Editing a minibinder against a dienelactone hydrolase domain

A glutamate on a target loop puts a negative charge right against the binder's second helix. The target is a dienelactone hydrolase domain-containing protein from Agaricomycetes, and the binder is a 90-residue minibinder. All structures and binding effects here are computed, not measured.

Target sequence: MSFCKDCVQGVRHEGEAQGTLMSIGGVACYVATPTIDYPKDKVILFLPDVFGIQLINAKLLADDFAINGFKVIAIDYFNGDSLPAGAMSSPSFDLKAWFAKHGSEQTRPSLDKVIAALKEEGVTKFGATGYCFGGRYTFDLAFENVIQCSVISHPSLLKVPDDLQTYFIKSQAPLLINSCEFDERFPAEAQAKADEIFGDGKFAPGYKREYFPGCTHGFAVRGDITKPLIKAGKEGSFKAAVEFFREHL

Starting binder: GVTFDFDENEPLSDELLIELLGYLFEVFVLREEMSEEDRKEAHRILEVIIEFDYLDKVEEYVDNMREEGGEESIDRANDYYNKALFYIVI

Structure prediction before any mutation:
Amino acid sequence: MSFCKDCVQGVRHEGEAQGTLMSIGGVACYVATPTIDYPKDKVILFLPDVFGIQLINAKLLADDFAINGFKVIAIDYFNGDSLPAGAMSSPSFDLKAWFAKHGSEQTRPSLDKVIAALKEEGVTKFGATGYCFGGRYTFDLAFENVIQCSVISHPSLLKVPDDLQTYFIKSQAPLLINSCEFDERFPAEAQAKADEIFGDGKFAPGYKREYFPGCTHGFAVRGDITKPLIKAGKEGSFKAAVEFFREHL
Amino acid sequence: GVTFDFDENEPLSDELLIELLGYLFEVFVLREEMSEEDRKEAHRILEVIIEFDYLDKVEEYVDNMREEGGEESIDRANDYYNKALFYIVI
Repeated sequence: MSFCKDCVQGVRHEGEAQGTLMSIGGVACYVATPTIDYPKDKVILFLPDVFGIQLINAKLLADDFAINGFKVIAIDYFNGDSLPAGAMSSPSFDLKAWFAKHGSEQTRPSLDKVIAALKEEGVTKFGATGYCFGGRYTFDLAFENVIQCSVISHPSLLKVPDDLQTYFIKSQAPLLINSCEFDERFPAEAQAKADEIFGDGKFAPGYKREYFPGCTHGFAVRGDITKPLIKAGKEGSFKAAVEFFREHL
Repeated sequence: GVTFDFDENEPLSDELLIELLGYLFEVFVLREEMSEEDRKEAHRILEVIIEFDYLDKVEEYVDNMREEGGEESIDRANDYYNKALFYIVI
């Protein structure tokens, strides 16, 4: 009784990673490969938040895209120095020093090396799904038309309206924004500005924004799924991303 | 929970900002549980801190806490700064 071959396979909230850690372009990556037939010339770049690819949630989410037929490259652009999970509860951890070591001048070269290596391996189409910090790099890649389809979730480091206007002018990549009710870094005003700039068919490549009530910054990767609205936001943002990549990548 | 009377779209006076930073310290560091009302109010304050670029004021507040002395005061100041920086930057 198979009802829907085009349905989005669900999100795993726990379990073991199914992908492979490997080096691409000299950079550590977590690679999730579909077990079903898939286009070999396409990849999704998974651009993690500050917790990087060491966070099990990031690995499981990359695996979930692979279950849905997409090869995923989750990139360790923190070079083994992602933010530890316990950093917020450790007074001795120097978060300011960590940010000083992990700005775009330190992280973007790793991203470029991975992309160059993937192109040499025959990849011709790149999607990106960026979370928090990774939203910045998704936009930067799209500005340069390196990627052909963009998904950002609870993005950080965007200057609104300037980065939205620049995206509109420079990028040919369809854009999905997964946004939520309680996000200090992409608040209601920024969400409304995105709709004003890209919405109502104004952005010819394609635009969609999802809104997840009751969710907070980080909901698409890490959130307390014992709270029904946060669970719905995590699952819903993933579903929207898969559907968007199916349509545009 | 406490609700503060300020306009999110306007800059804060120095006196009110110090009061709000003290409230954030209490809810982030001193309380074991954050009520839903406290969470919403903290969110509202963080939005103003980001909008008007008050990170330097947060740093000044934290530096003053460190100068109060004692290992416990320094630990609490560092804990506060990490939490505030996480929400303001990340």

Each step edits the parent, the best design so far. Residues belong to the binder unless marked as the target's.

1. Q: Helix 4 takes aspartate in place of Asn78, which touches target Pro91, and glutamate in place of Lys83, which touches target Met88. Is predicted binding more or less avid? A: Less avid. The variant cannot be placed reliably; two new acids may suit these nonpolar partners poorly.

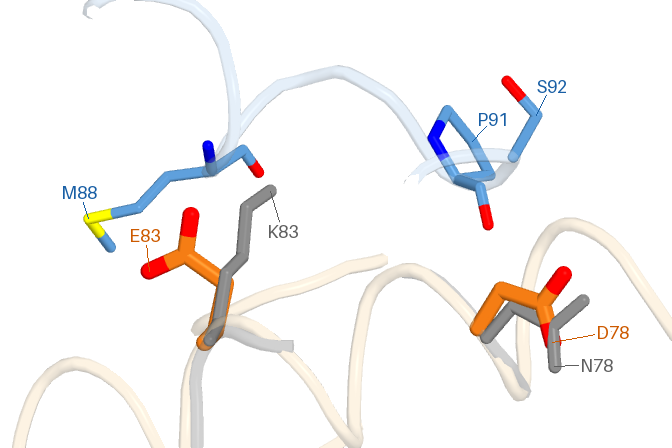
Aspartate 78 and glutamate 83 (orange) overlaid on the parent's side chains (gray), with target Met88 and Pro91 (blue). Here and below, any dashes link polar atoms that lie close in one sampled model; the discussion ignores those that don't recur across predictions.

2. Q: Leucine goes in place of His43, which hydrogen-bonds to target Glu184, and tryptophan in place of Leu85, which meets target Leu95, Lys96 and Phe99. Is the binder predicted to attach better? A: No, less well. Its pose is uncertain, and either a lost polar contact or excess bulk could be responsible.

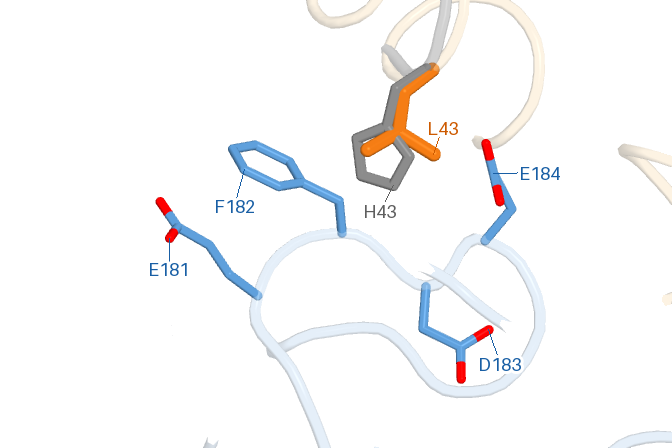
Leucine 43 overlaid on the parent's pose, with target Phe182, Asp183 and Glu184.

3. Q: Is alanine in place of Leu46, which rests against target Glu184 from helix 2, likely to gain or lose affinity? A: Likely to lose it. No dependable complex emerges; alanine is probably too short to cover the glutamate's carbon chain.

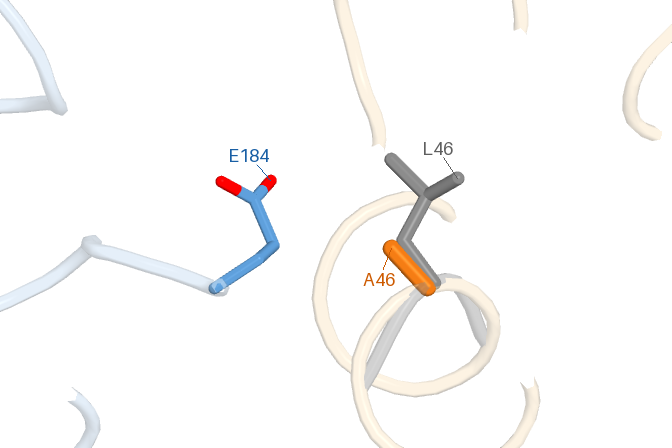
Alanine 46 overlaid on the parent's pose, with target Glu184.

4. Q: Ile50, on helix 2, lies against target Glu184 and Arg185. Does arginine in its place cost any binding? A: No, predicted binding roughly holds, and the parent stays. Arg50 only grazes target Leu158 and Arg185. Gains and losses elsewhere may cancel: for instance, a backbone hydrogen bond to target Arg185 passes from Ile88 to Phe86.

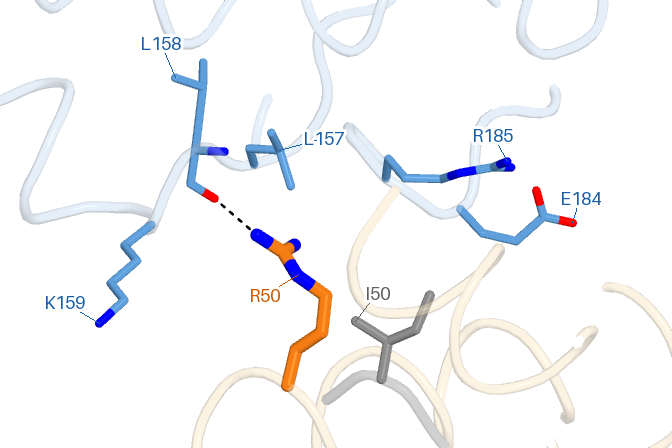
Arginine in place of Ile50, with target Leu158, Glu184 and Arg185.

5. Q: Aspartate goes in place of His43, beside target Asp183 and Glu184, and leucine in place of terminal Ile90, which contacts target Val50, Phe99 and Cys132. Is modelled binding more or less avid? A: Less avid. The new contacts are unresolved, leaving charge repulsion and altered branching as possible causes.

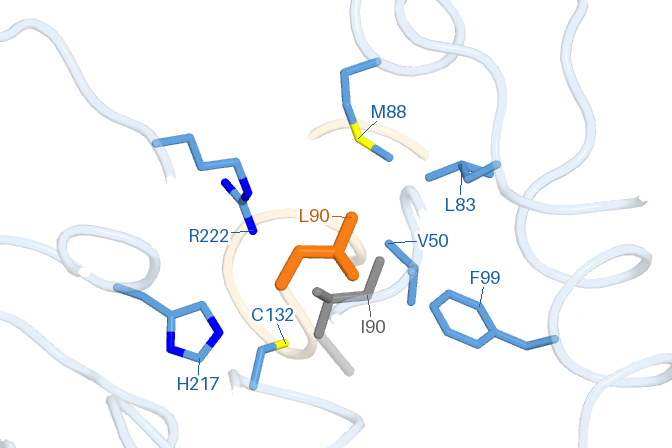
Leucine in place of Ile90, with target Val50, Phe99 and Cys132.

6. Q: With tryptophan in place of Lys83, which leans on target Met88, is the binder expected to attach better? A: No, less well. It finds no clear position, perhaps because a broad, rigid ring cannot fit where lysine's flexible chain lies.

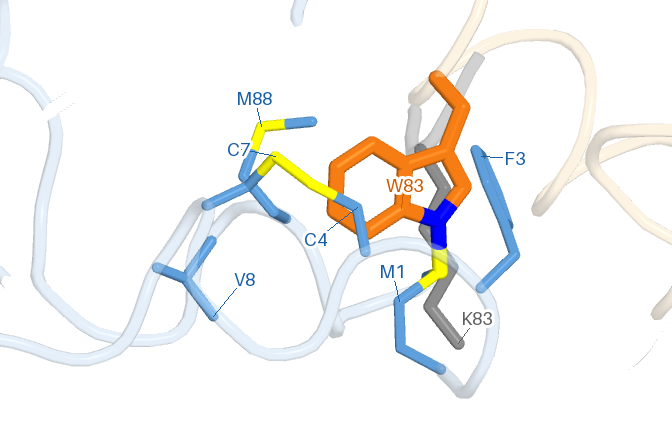
Tryptophan in place of Lys83, with target Phe3, Cys7 and Met88.

7. Q: Histidine goes in place of Asn9, a loop residue without steady target contact, and leucine in place of Phe86, which touches target Phe51 and Met88. Is affinity likely to rise or fall? A: Likely to fall. The docking is uncertain. Losing aromatic packing is a plausible cause, though neither edit is tested alone.

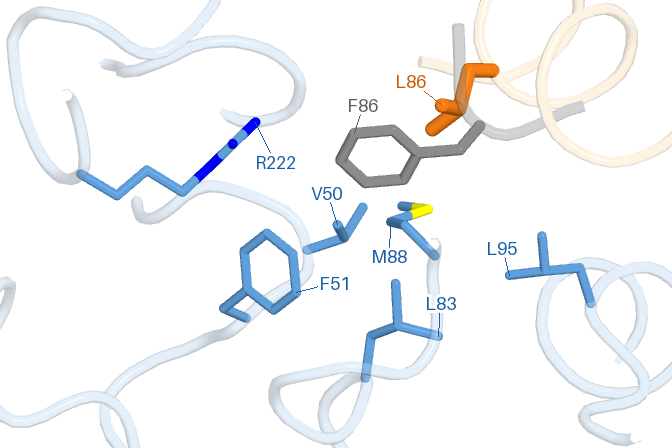
Leucine in place of Phe86, with target Phe51, Met88 and Leu95.

8. Q: Is there a cost to glycine in place of Asn9, outside the interface, together with lysine in place of Ile50, against target Glu184 and Arg185? A: Yes, predicted binding drops. No trustworthy contacts explain why. Since arginine is tolerated at position 50, positive charge alone seems an insufficient reason.

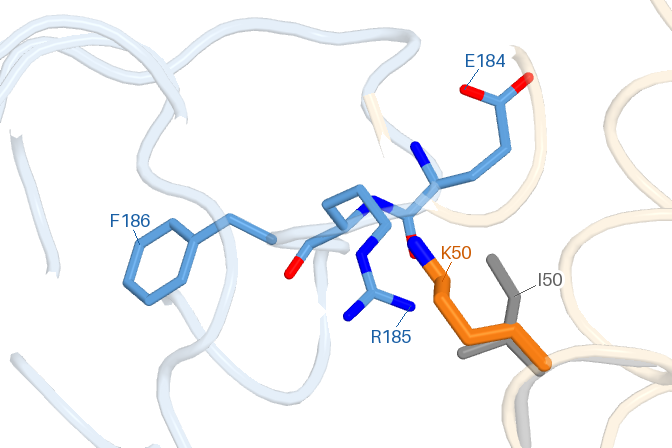
Lysine 50 overlaid on the parent's pose, with target Glu184 and Arg185.

9. Q: This step puts histidine in place of Ile50, beside target Glu184 and Arg185; glutamine in place of Glu59, salt-bridged to target Lys96; and tryptophan in place of Asn78, on target Pro91. Is computed binding more or less avid? A: Less avid, with no settled pose. Neutral glutamine cannot keep the salt bridge, but either new ring might also interfere.

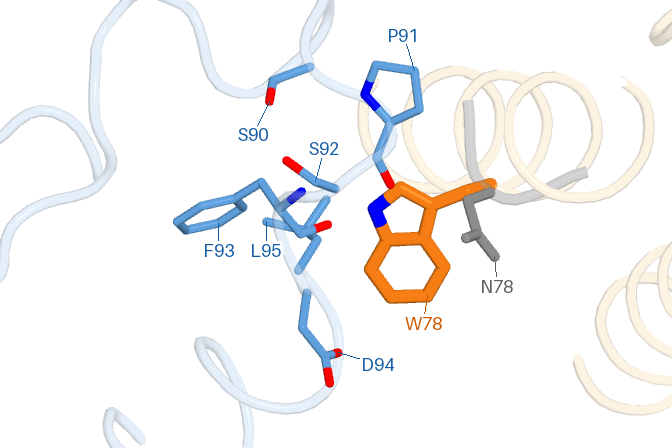
Tryptophan 78 overlaid on the parent's pose, with target Pro91 and Phe93.

10. Q: Asn82 hydrogen-bonds to the backbone of target Ser90 and Phe93, Ile88's backbone bonds to target Arg185, and Val89 touches target Phe99. With methionine, aspartate and serine in their respective places, is predicted attachment better? A: No, it is poorer, and the geometry is unclear. Methionine lacks asparagine's amide, while the other edits make nonpolar positions polar; any could contribute.

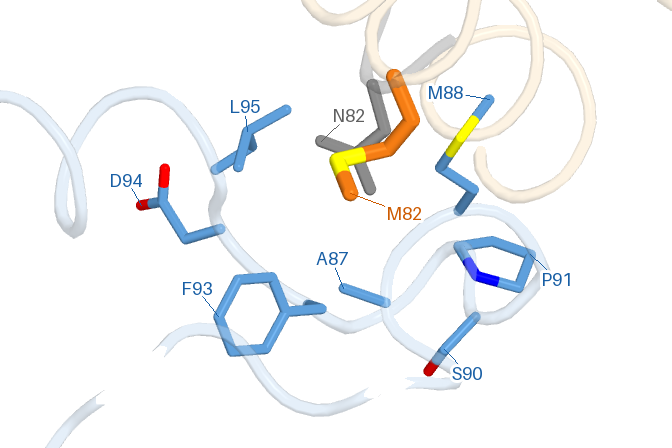
Methionine 82 overlaid on the parent's pose, with target Ser90, Phe93 and Leu95.

11. Q: Valine goes in place of the noncontacting Asn9, glutamine in place of Ile50 and alanine in place of Ile88; both isoleucines contact target Arg185. Is affinity likely to be gained or lost? A: Likely lost. Without a reliable structure the cause stays open, though reduced hydrophobic packing is one candidate.

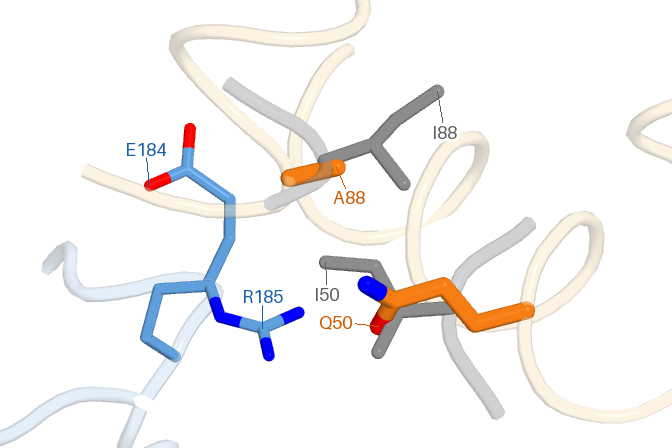
Glutamine 50 and alanine 88, with target Glu184 and Arg185.

12. Q: His43 lies along target Phe182, Asp183 and Glu184, hydrogen-bonding to the last. Does aspartate in its place, alone this time, cost anything? A: Yes, predicted binding weakens. No firm pose results. Aspartate offers less packing surface and is probably repelled by the target's acids, which could also account for step 5.

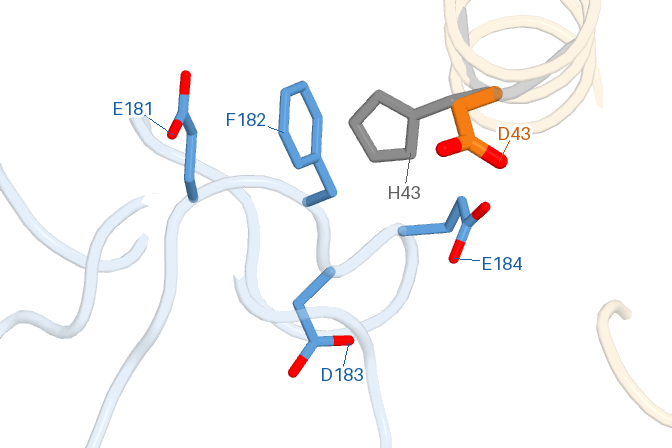
Aspartate 43 overlaid on the parent's pose, with target Phe182, Asp183 and Glu184.

13. Q: Glu47, on helix 2, sits against target Glu184. With arginine in its place, is predicted binding more or less avid? A: Far more avid, and this variant becomes the parent. Arg47 lies against target Glu184 and Pro187, hydrogen-bonds to that glutamate's backbone and forms a salt bridge with target Glu189. Phe86 also reaches target Arg222. Reversing the charge probably turns repulsion into attraction along this acidic stretch.

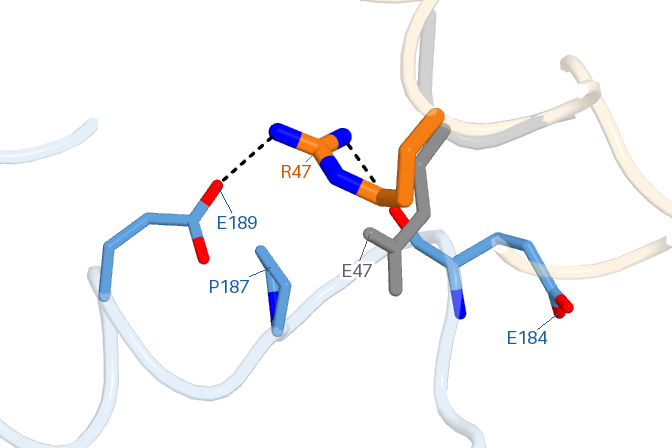
Arginine in place of Glu47, with target Glu184, Pro187 and Glu189.

14. Q: Arginine goes in place of Tyr87, which skims target Glu184 and Arg185; isoleucine in place of Val89, on target Phe99; and phenylalanine in place of Ile90, on target Val50 and Phe99. Is the binder expected to attach better? A: Yes, and all three edits carry forward. Arg87 forms a salt bridge with target Glu184, Ile89 stays on target Phe99, and Phe90 adds target Cys132 while keeping its backbone hydrogen bonds. Charge pairing and fuller packing may outweigh contacts lost by Leu85 and Phe86, but the credit cannot be divided.

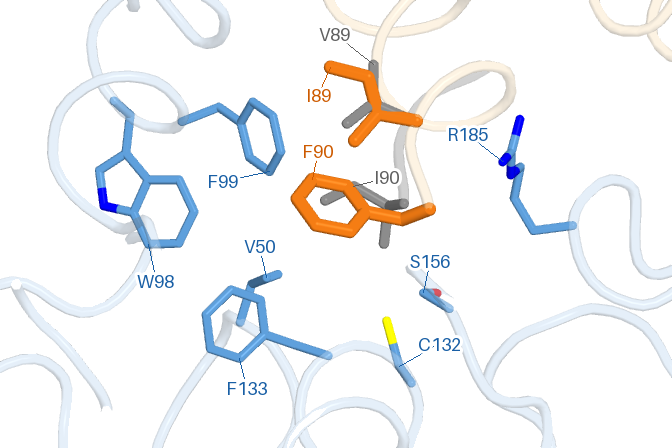
Isoleucine 89 and phenylalanine 90, with target Val50, Phe99 and Cys132.

15. Q: Helix 4 takes methionine in place of Asp79, which brushes target Met88, Ser89 and Pro91, and phenylalanine in place of Leu85, now on target Leu95 and Lys96. Is affinity likely to rise or fall? A: Likely to rise, and both edits join the parent. Met79 settles against target Ser89, while Phe85 keeps leucine's partners and regains target Phe99. Together they probably bury more nonpolar surface.

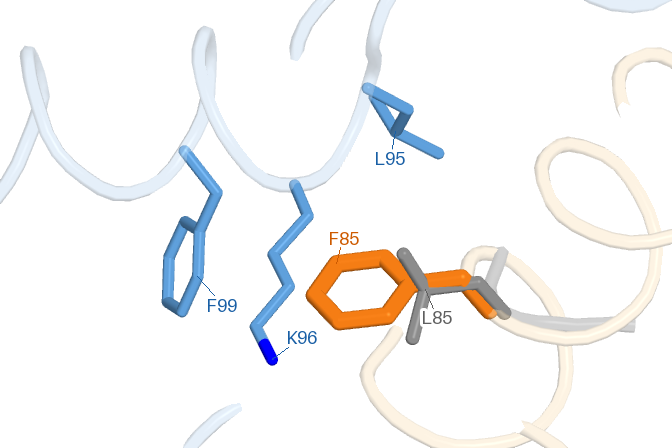
Phenylalanine in place of Leu85, with target Leu95, Lys96 and Phe99.

16. Q: Leu46 rests on target Glu184, and Arg87 forms a salt bridge with it. Does lysine in place of each cost any binding? A: Yes, the predicted loss is large, so the parent stays. The complex is poorly defined. Positive charge alone seems insufficient here: leucine's shape, arginine's flat hydrogen-bonding head, or both may matter.

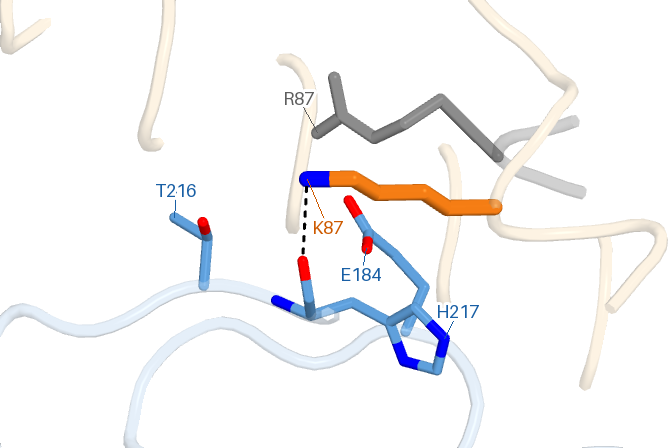
Lysine in place of Arg87, with target Glu184, Thr216 and His217.

17. Q: With tyrosine in place of His43, which lines target Phe182 to Glu184 and hydrogen-bonds to that glutamate, is modelled binding more or less avid? A: About equally avid, so histidine stays. Tyr43 keeps the packing without the hydrogen bond, and Arg87 gains packing against target Glu184. A ring here may matter more than the bond.

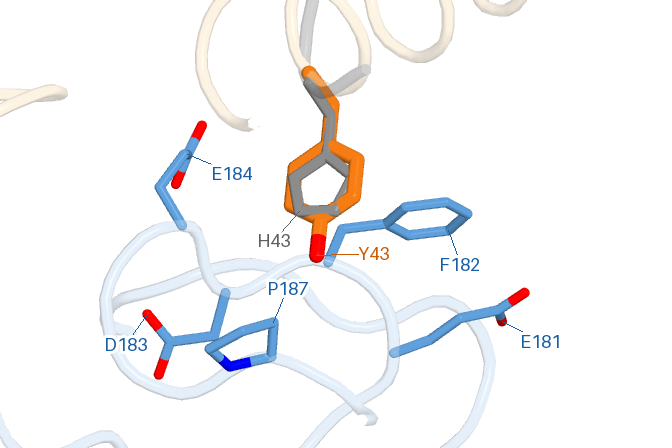
Tyrosine in place of His43, with target Phe182, Asp183 and Glu184.

The best design comes from step 15 and is predicted to bind far better than the start. It carries Arg47, Met79, Phe85, Arg87, Ile89 and Phe90.

Final binder: GVTFDFDENEPLSDELLIELLGYLFEVFVLREEMSEEDRKEAHRILRVIIEFDYLDKVEEYVDNMREEGGEESIDRANMYYNKAFFRIIF

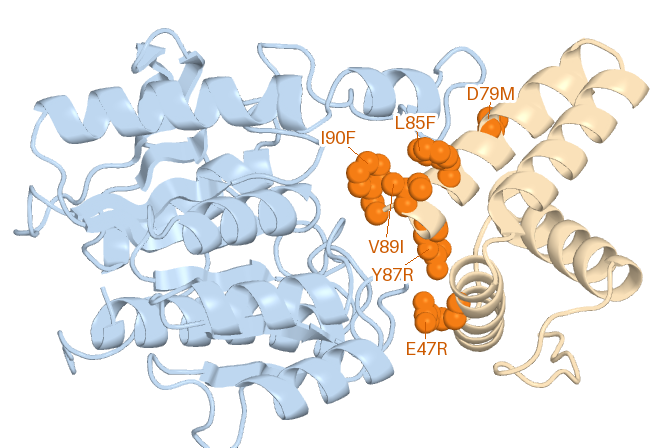
The final complex, with the target pale blue, the binder pale orange and side chains that differ from the start as orange spheres.

Around target Glu184, the predictions favor arginine at binder position 47, the clearest single gain, with a ring at 43 and leucine at 46. Arginine at 87 supplies a salt bridge, though its benefit appears only alongside other edits. Position 50 accepts isoleucine or arginine.

Toward target Val50, Leu95 and Phe99, they favor a hydrophobic set of Phe85, Phe86, Ile89 and Phe90, with Met79 on target Ser89, all judged in combinations. The favored design also keeps its polar anchors: Glu59 to target Lys96, Asn82 to the target's loop backbone, and the backbone at 88 and 90 to target Arg185, Ser156 and His217.

The predictions disfavor acids at 43 and 47, alanine at 46, tryptophan at 83, and lysines at 46 and 87 together.